Client: My target is a DUF1488 domain-containing protein from Ancylobacter: MTLHHSAKPPEDINDRKAIRFFFRGDEDIVECLVGWDALERLENSPLDSRADRMARFEQHRLLIEAAALRKMEKASTDERPLTLDAQDVLEGPVA

The starting antibody Fv is: VH: QVQLVQSGAEVKKPGSSVKVSCKASGGTLSGIAIHWVRQAPGQGLEWIGRIEGDDGETNYNQKFKGRATITADKSTSTAYMELSSLRSEDTAVYYCARLSRSRRSSSYYWGQGTLVTVSS VL: QIQLTQSPSSLSASVGDRVTITCSASSSIYTVYWYQQKPGKAPKAWIYYTSNLESGVPSRFSGSGSGTDYTLTISSLQPEDFATYYCQQARDGTLTFGGGTKVEIK

Folding the sequences together gives this model.
């Protein structure tokens, strides 16, 4: 697994209700969105402010990037940005 | 402890606007969001919208889009809610609220409320 | 948009009774907050994260639930518990409230 933090920092995007982040995949940098709902589901608790959402994202970043990798490997399309919802982050390494 | 202190009661005529203030006394708007909620006499609580203290971005209950405008002044640690085109059914107590986190609690705390009366 | 339905809308009970208030969500949520409101006062934080009592809340109060179904229970109702109780959820920064349950003491 070749997960690296991108040089471009994560950004909380209000009108998408998601955090945009980039990670380095096998051969390219992948633009991703993780939904606010996904962040809340990671700890089964609501988030209120941008500061709260960014903090939970950073706390779980490696897990979120692993979920992005799993979804990218399973997808039949090269959707970009790659969007992660609550189901994506909860389907951990079980399979 | 950060307290939310709201402006005083107002009496308005139908068709006018009202602007209610909410000061975060003893604190800052940085890192928090301010919510606005109203309660008509004898009725329940109704969410109007929210604003991010850091950058002023907002989200609204669809019912109030086009009539409610939520703003913030970071320099005075004050949020505002303006409701336009007032009708008699807008008569309510208007509250601001914020999530307050500590090692022992993660609860929403409310301002004292502002009664807005809309009458002819 | 998530709707919260509280039951009952009102109840009348005797001191010492066990009282249960329900809050049902139209779709799954993570947690609820409960508020106590006395006439003429702002809602007061009572229970956070479904089951954690705020400081000063008597131990006769408890909360439970998950998914779509949540409860607030008063194990032995006291005269000072006369109030309206509201549930709230906060998924995705959007607050929704139940319709409230007015508790009256016989």
């Amino acid at each position: 697994m070749t997960l690296h933090h991108s040089a471009k920092p994560p950004e909380d995007i209000n009108d998408r209700k998601a955090i945009r982040f980039f990670f380095r995949g096998d051969e390219d940098i992948v633009e991703c969105l993780v939904g606010w709902d996904a962040l809340e589901r990671l700890e089964n608790s609501p988030l209120d402010s941008r500061a709260d959402r960014m903090a939970r994202f950073e706390q779980h970043r490696l897990l979120i990037e692993a979920a992005a990798l799993r979804k990218m490997e399973k997808a039949s399309t090269d959707e970009r940005p790659l969007t992660l919802d609550a189901q994506d982050v909860l389907e951990g390494p079980v399979a | 402890q950060v307290q939310l202190v709201q402006s005083g009661a107002e009496v308005k005529k139908p068709g006018s606007s009202v602007k209610v203030s909410c000061k975060a006394s003893g604190g800052t708007l940085s890192g928090i969001a301010i919510h606005w909620v109203r309660q008509a006499p004898g009725q329940g609580l109704e969410w109007i919208g929210r604003i991010e203290g850091d950058d002023g971005e907002t989200n609204y209950n669809q019912k109030f889009k086009g009539r409610a405008t939520i703003t913030a002044d970071k320099s005075t640690s004050t949020a505002y809610m303006e409701l336009s085109s007032l009708r008699s059914e807008d008569t309510a107590v208007y509250y601001c609220a914020r999530l307050s986190r500590s090692r022992r609690s993660s609860s929403y705390y409310w301002g004292q409320g502002t009664l807005v009366t809309v009458s002819s | 948009q998530i709707q919260l339905t509280q039951s009952p809308s009102s109840l009348s009970a005797s001191v010492g009774d066990r009282v249960t208030i329900t809050c049902s969500a139209s779709s799954s949520i993570y947690t609820v907050y409960w508020y106590q409101q006395k006439p003429g006062k702002a809602p007061k934080a009572w229970i956070y994260y479904t089951s954690n009592l705020e400081s000063g809340v008597p131990s006769r109060f408890s909360g439970s639930g998950s998914g779509t179904d949540y409860t607030l229970t008063i194990s032995s109702l006291q005269p000072e518990d006369f109030a309206t109780y509201y549930c709230q959820q906060a998924r995705d920064g959007t607050l929704t409230f139940g319709g409230g349950t007015k508790v009256e003491i016989k």

How does it sit?

Consultant: All structures and binding changes here come from computation, not measurement. HC and LC mark the binder's heavy and light chains, each numbered sequentially.

The Fv straddles the target loop from Asn44 to Ser49. HC His35 and Tyr108 hydrogen-bond to target Asp48, while HC Glu52, Asp55 and Glu57 form salt bridges with target Arg50 or Arg53. The LC covers target Pro46 and the helix carrying Asp37 and Glu40.

Client: What about HC A33D and N59W with LC D92S?

Consultant: HC Ala33 rests against target Ser49, HC Asn59 grazes target Asn14, and LC Asp92 hydrogen-bonds to target Asp37 and Glu40. This design is predicted to bind far worse. No reliable pose emerges, though a larger residue at HC 33 may crowd the loop.

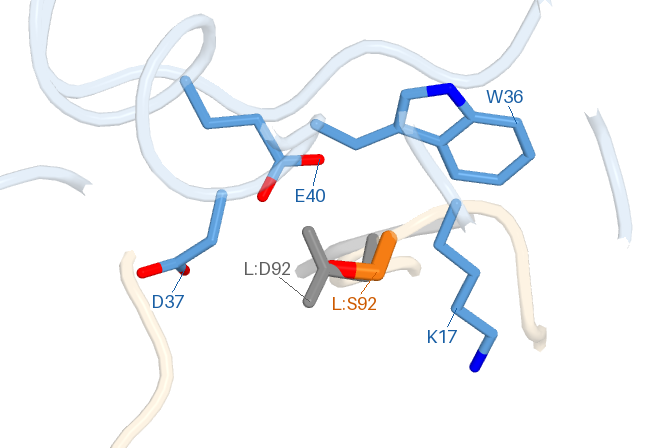
LC D92S beside target Lys17, Asp37 and Glu40, with the old side chain gray, the new orange and the target blue. Throughout, dashed lines are the polar contacts of just the one model drawn; the text goes by what most predictions agree on, which may be fewer bonds.

Client: And HC L29F with A33M?

Consultant: HC Leu29 has no stable contact, and HC Ala33 meets target Ser49. Predicted binding is much worse, and the pose is uncertain. Crowding at HC 33 is again plausible, but the phenylalanine could also distort its own loop.

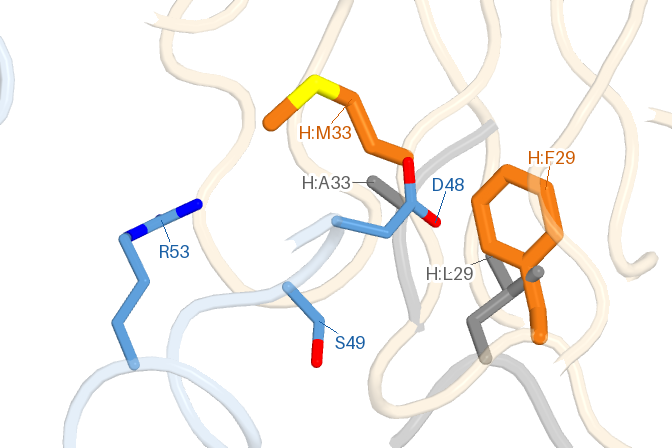
HC A33M and L29F, with target Asp48, Ser49 and Arg53.

Client: How do HC G31Y, E52L and L99R fare?

Consultant: The HC Gly31 backbone bonds to target Ser49, HC Glu52 pairs with target Arg53, and HC Leu99 lies against target Asp48. The design is predicted to bind far worse. Its contacts are unclear, but leucine cannot replace a salt bridge, which may contribute.

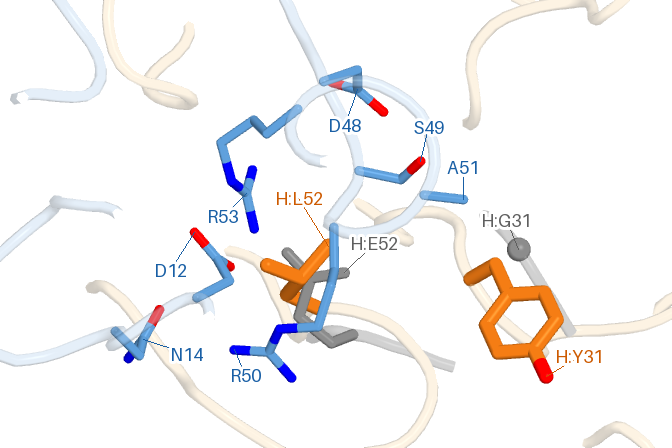
HC E52L and G31Y overlaid on the earlier pose, with target Ser49, Arg50 and Arg53.

Client: Take HC I32Q, H35R, N59L and R101G.

Consultant: HC Ile32 and Asn59 skim the target, HC His35 bonds to target Asp48, and HC Arg101 pairs with target Asp52. Much worse binding is predicted, without a dependable pose. Arginine may be too long at HC 35 despite its complementary charge, and glycine forfeits a salt bridge.

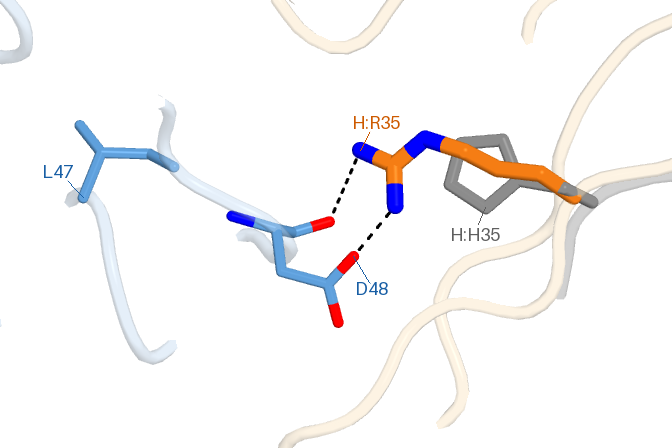
HC H35R beside target Leu47 and Asp48.

Client: What of HC H35K with LC Y30K?

Consultant: HC His35 holds target Asp48, while LC Tyr30 bonds to target Asp37 and spreads from the helix to the loop. This pair is predicted to bind far worse. The placement is unresolved; perhaps flexible lysine cannot reproduce histidine's hydrogen-bond geometry.

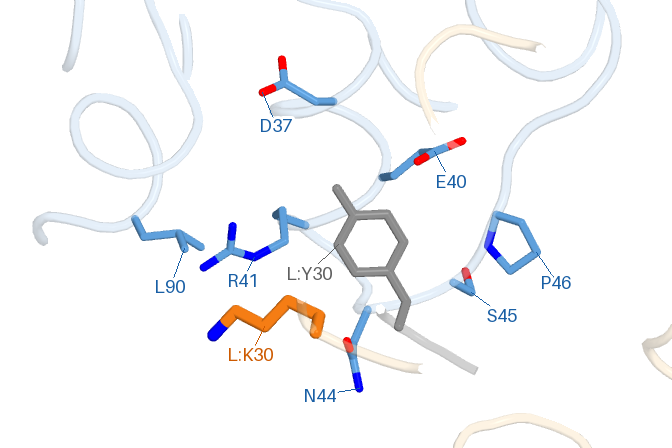
LC Y30K with target Asp37, Glu40, Arg41 and Pro46.

Client: And HC E52D and D55L with LC Y33F and R91K?

Consultant: HC Glu52, HC Asp55 and LC Arg91 pair with target Arg53, Arg50 and Asp37 respectively, and LC Tyr33 touches target Pro46. Binding is expected to be far worse, with no trustworthy pose. Shortening one acid and removing another may weaken the hold on the target's arginines.

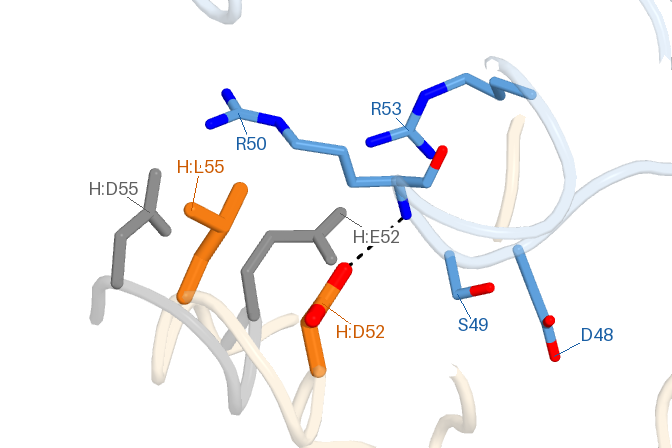
HC E52D and D55L near target Arg50 and Arg53.

Client: Suppose we combine HC A33H and H35L with LC Y33L.

Consultant: The original residues contact target Ser49, Asp48 and Pro46 respectively. This is predicted to bind much worse, so the start remains the current lead. New contacts cannot be assigned, but losing the hydrogen bond from HC His35 is one possible cause.

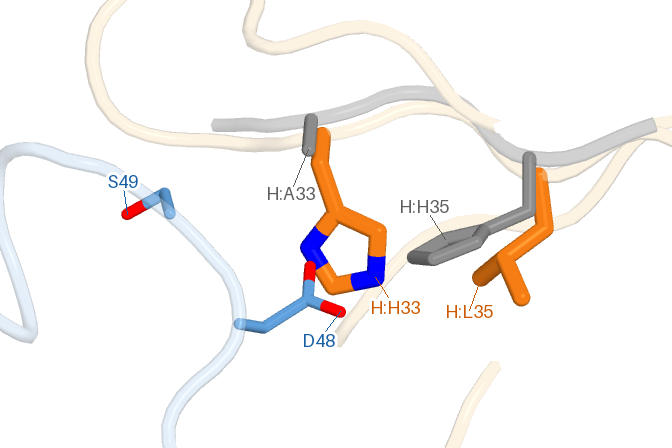
HC A33H and H35L overlaid on the earlier pose, with target Asp48 and Ser49.

Client: What about HC N59D with LC Y30N?

Consultant: HC Asn59 only brushes target Asn14, whereas LC Tyr30 lies broadly across helix and loop. The design is predicted to bind better and becomes the current lead. HC Asp59 forms a salt bridge with target Lys17, and LC Asn30 bonds to target Glu40 while touching Arg41. HC Arg50 also now reaches target Asn14 and Trp36. The new charge pair may help, though neither mutation is tested alone.

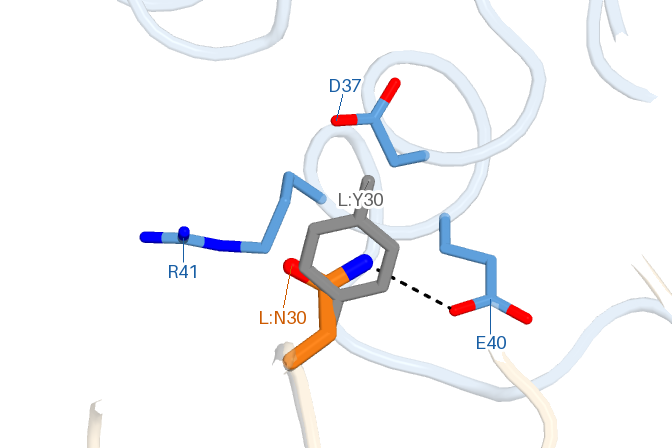
LC Y30N, with the old binder overlaid on the new pose, beside target Asp37, Glu40 and Arg41.

Client: And HC G53A, D59N and R101H with LC N30Y?

Consultant: That reverts both residues just discussed. In the current lead, HC Gly53 has no stable contact and HC Arg101 only grazes target Asp52. Predicted binding is far worse. LC Tyr30 regains broad packing, but the bridge to target Lys17 disappears, as do the new contacts of HC Arg50. That network may matter more than tyrosine's coverage.

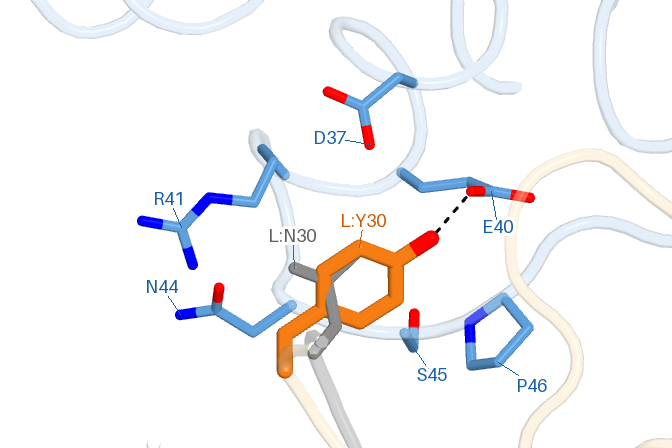
LC N30Y, with the old binder overlaid on the new pose, beside target Glu40, Arg41 and Pro46.

Client: How about HC I32S with LC R91K and D92G?

Consultant: HC Ile32 skims target Ser49, LC Arg91 pairs with target Asp37, and LC Asp92 now leans on target Lys17. Better binding is predicted, and all three mutations join the current lead. LC Lys91 keeps the salt bridge, the LC Gly92 backbone bonds to target Lys17, and LC Tyr49 gains a bond to target Glu40. HC Ser32 remains peripheral. Glycine may let the backbone settle more favorably.

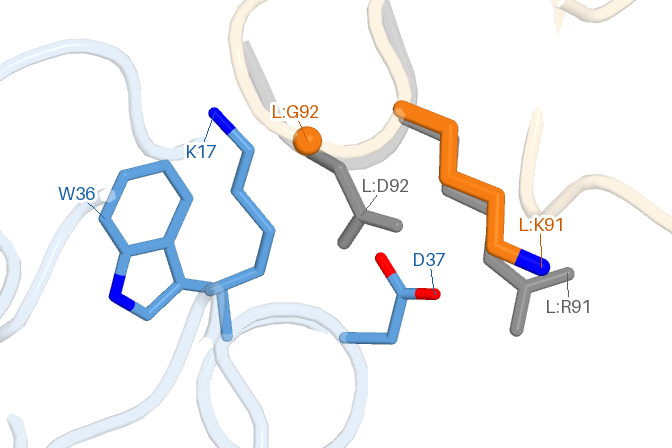
LC D92G and R91K with target Lys17, Trp36 and Asp37.

Client: Consider HC H35Y with LC Y33M, Y49R and G92V.

Consultant: HC His35, LC Tyr49 and LC Gly92 bond to target Asp48, Glu40 and Lys17 respectively, and LC Tyr33 brushes target Pro46. The design is predicted to bind far worse and has no clear pose. Added bulk at HC 35 or lost aromatic packing at LC 49 could be responsible.

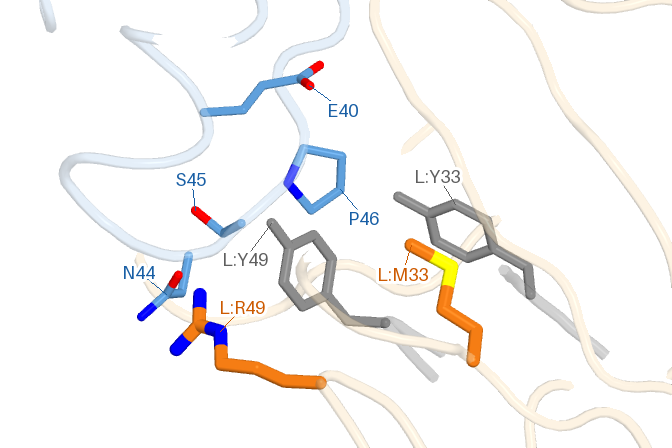
LC Y49R and Y33M with target Glu40, Asn44, Ser45 and Pro46.

Client: And HC S106T and Y108N with LC Y49N?

Consultant: HC Ser106 touches target Pro46. HC Tyr108 and LC Tyr49 both pack and hydrogen-bond, at target Asp48 and Glu40 respectively. Much worse binding is expected. The geometry is uncertain, but asparagine probably lacks the reach and surface of these rings.

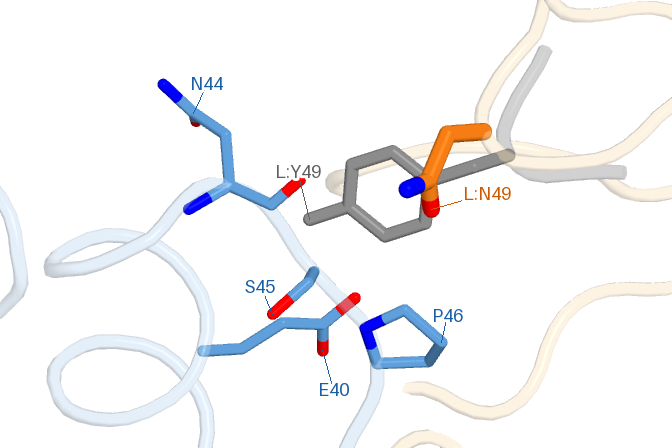
LC Y49N overlaid on the earlier pose, with target Glu40, Asn44 and Pro46.

Client: What happens with HC G31I, R50W and D55E?

Consultant: HC Gly31 bonds to target Ser49, HC Arg50 contacts target Asn14 and Trp36, and HC Asp55 pairs with target Arg50. This is predicted to bind far worse. Without a credible pose, I can only suggest that rigid tryptophan fits poorly into arginine's polar network.

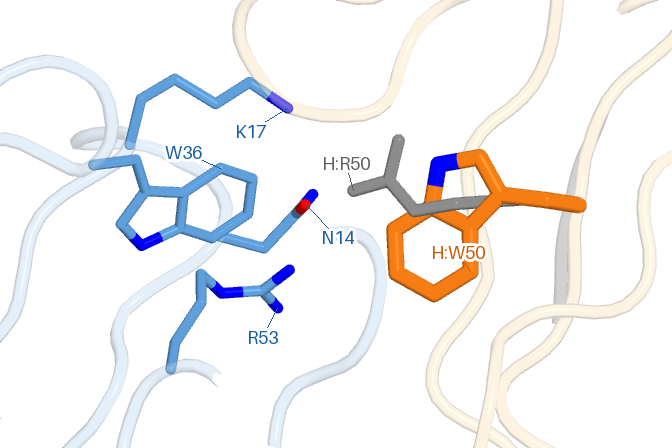
HC R50W overlaid on the earlier pose, with target Asn14, Lys17 and Trp36.

Client: And HC G31L, D59F and R101E?

Consultant: HC Gly31 bonds to target Ser49, while HC Asp59 and Arg101 pair with target Lys17 and Asp52. The prediction is for far worse binding, with no settled pose. Neither salt bridge can survive, and glutamate may repel target Asp52.

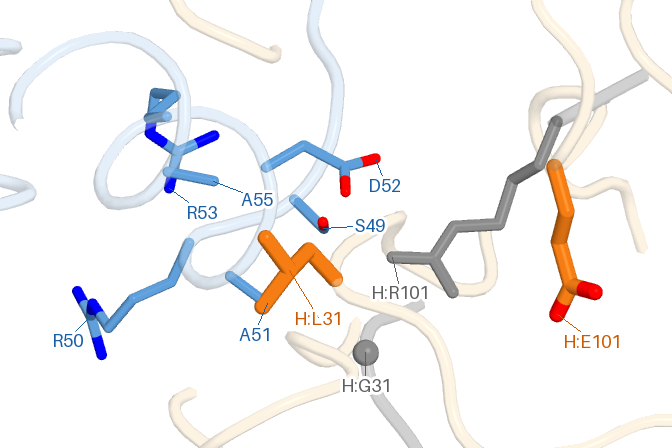
HC G31L and R101E overlaid on the earlier pose, with target Ser49, Ala51 and Asp52.

Client: What of HC G31N, G53A and S107G with LC T31A?

Consultant: HC Gly31 has its backbone bond to target Ser49, HC Gly53 and Ser107 lack stable contacts, and LC Thr31 grazes target Glu40. The design is predicted to bind better, making it the current lead. HC Asn31 keeps the bond and adds packing against target Ala51, while the other new residues make no lasting contact. HC Glu57 and LC Tyr33 gain packing on target Asn14 and Pro46. The fit may be closer, but no single mutation can take the credit.

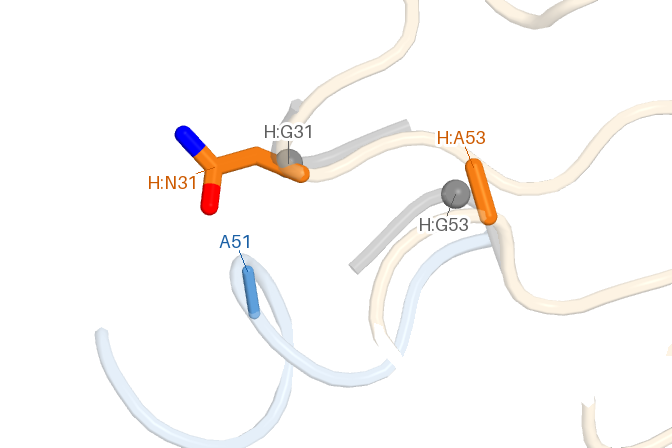
HC G31N and G53A with target Ala51.

Client: And HC S32I with LC N30Y and K91Y?

Consultant: HC Ser32 and LC Lys91 lightly touch target Ser49 and Asp37 here, and LC Asn30 bonds to target Glu40 and the Asp37 backbone. Predicted binding is worse. HC Ile32 stays peripheral and both tyrosines rest against target Asp37, but LC Tyr30 bonds to that side chain and loses target Glu40. A compact amide may suit this helix better.

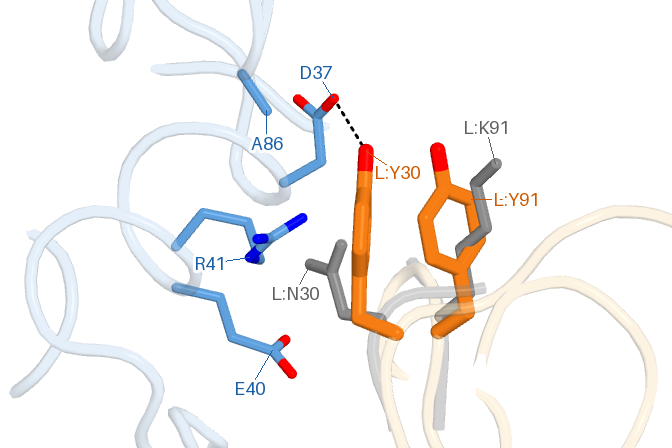
LC N30Y and K91Y with target Asp37, Glu40 and Arg41.

Client: Which design comes out best?

Consultant: The one carrying HC G31N, I32S, G53A, N59D and S107G with LC Y30N, T31A, R91K and D92G. It is predicted to bind far better than the start, with a confidently modelled interface: VH: QVQLVQSGAEVKKPGSSVKVSCKASGGTLSNSAIHWVRQAPGQGLEWIGRIEADDGETDYNQKFKGRATITADKSTSTAYMELSSLRSEDTAVYYCARLSRSRRSSGYYWGQGTLVTVSS VL: QIQLTQSPSSLSASVGDRVTITCSASSSINAVYWYQQKPGKAPKAWIYYTSNLESGVPSRFSGSGSGTDYTLTISSLQPEDFATYYCQQAKGGTLTFGGGTKVEIK

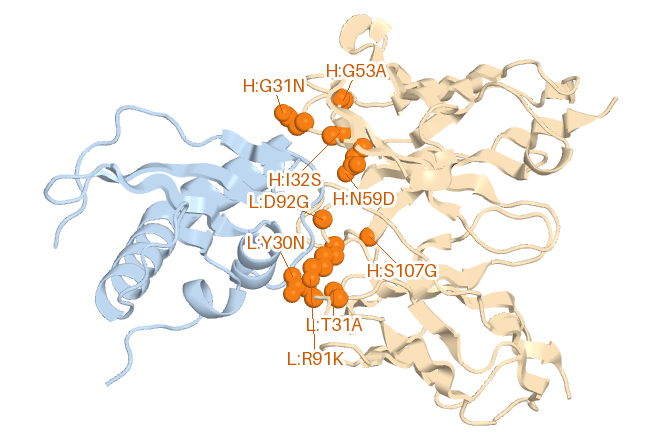
The final complex, with the target pale blue, the binder pale orange and side chains changed from the start as orange spheres.

Client: So what does this target want?

Consultant: The predictions favor a snug hold on its loop: HC His35 and Tyr108 bonding to target Asp48, small HC Ala33 and nonpolar HC Leu99 alongside, and LC Tyr33 and Tyr49 against target Pro46. Around that, they favor matched charges, with acids at HC 52, 55 and 57 for the target's arginines, HC Asp59 for target Lys17, and HC Arg101 for target Asp52. HC Arg50 bridges target Asn14 and Trp36, while asparagines at HC 31 and LC 30 and glycine at LC 92 suit the edges.

They disfavor enlarging HC 33, replacing HC His35, putting large hydrophobic residues at HC 31, and removing those salt bridges or loop-facing tyrosines. Because the mutations come in groups, each single-position preference is an inference.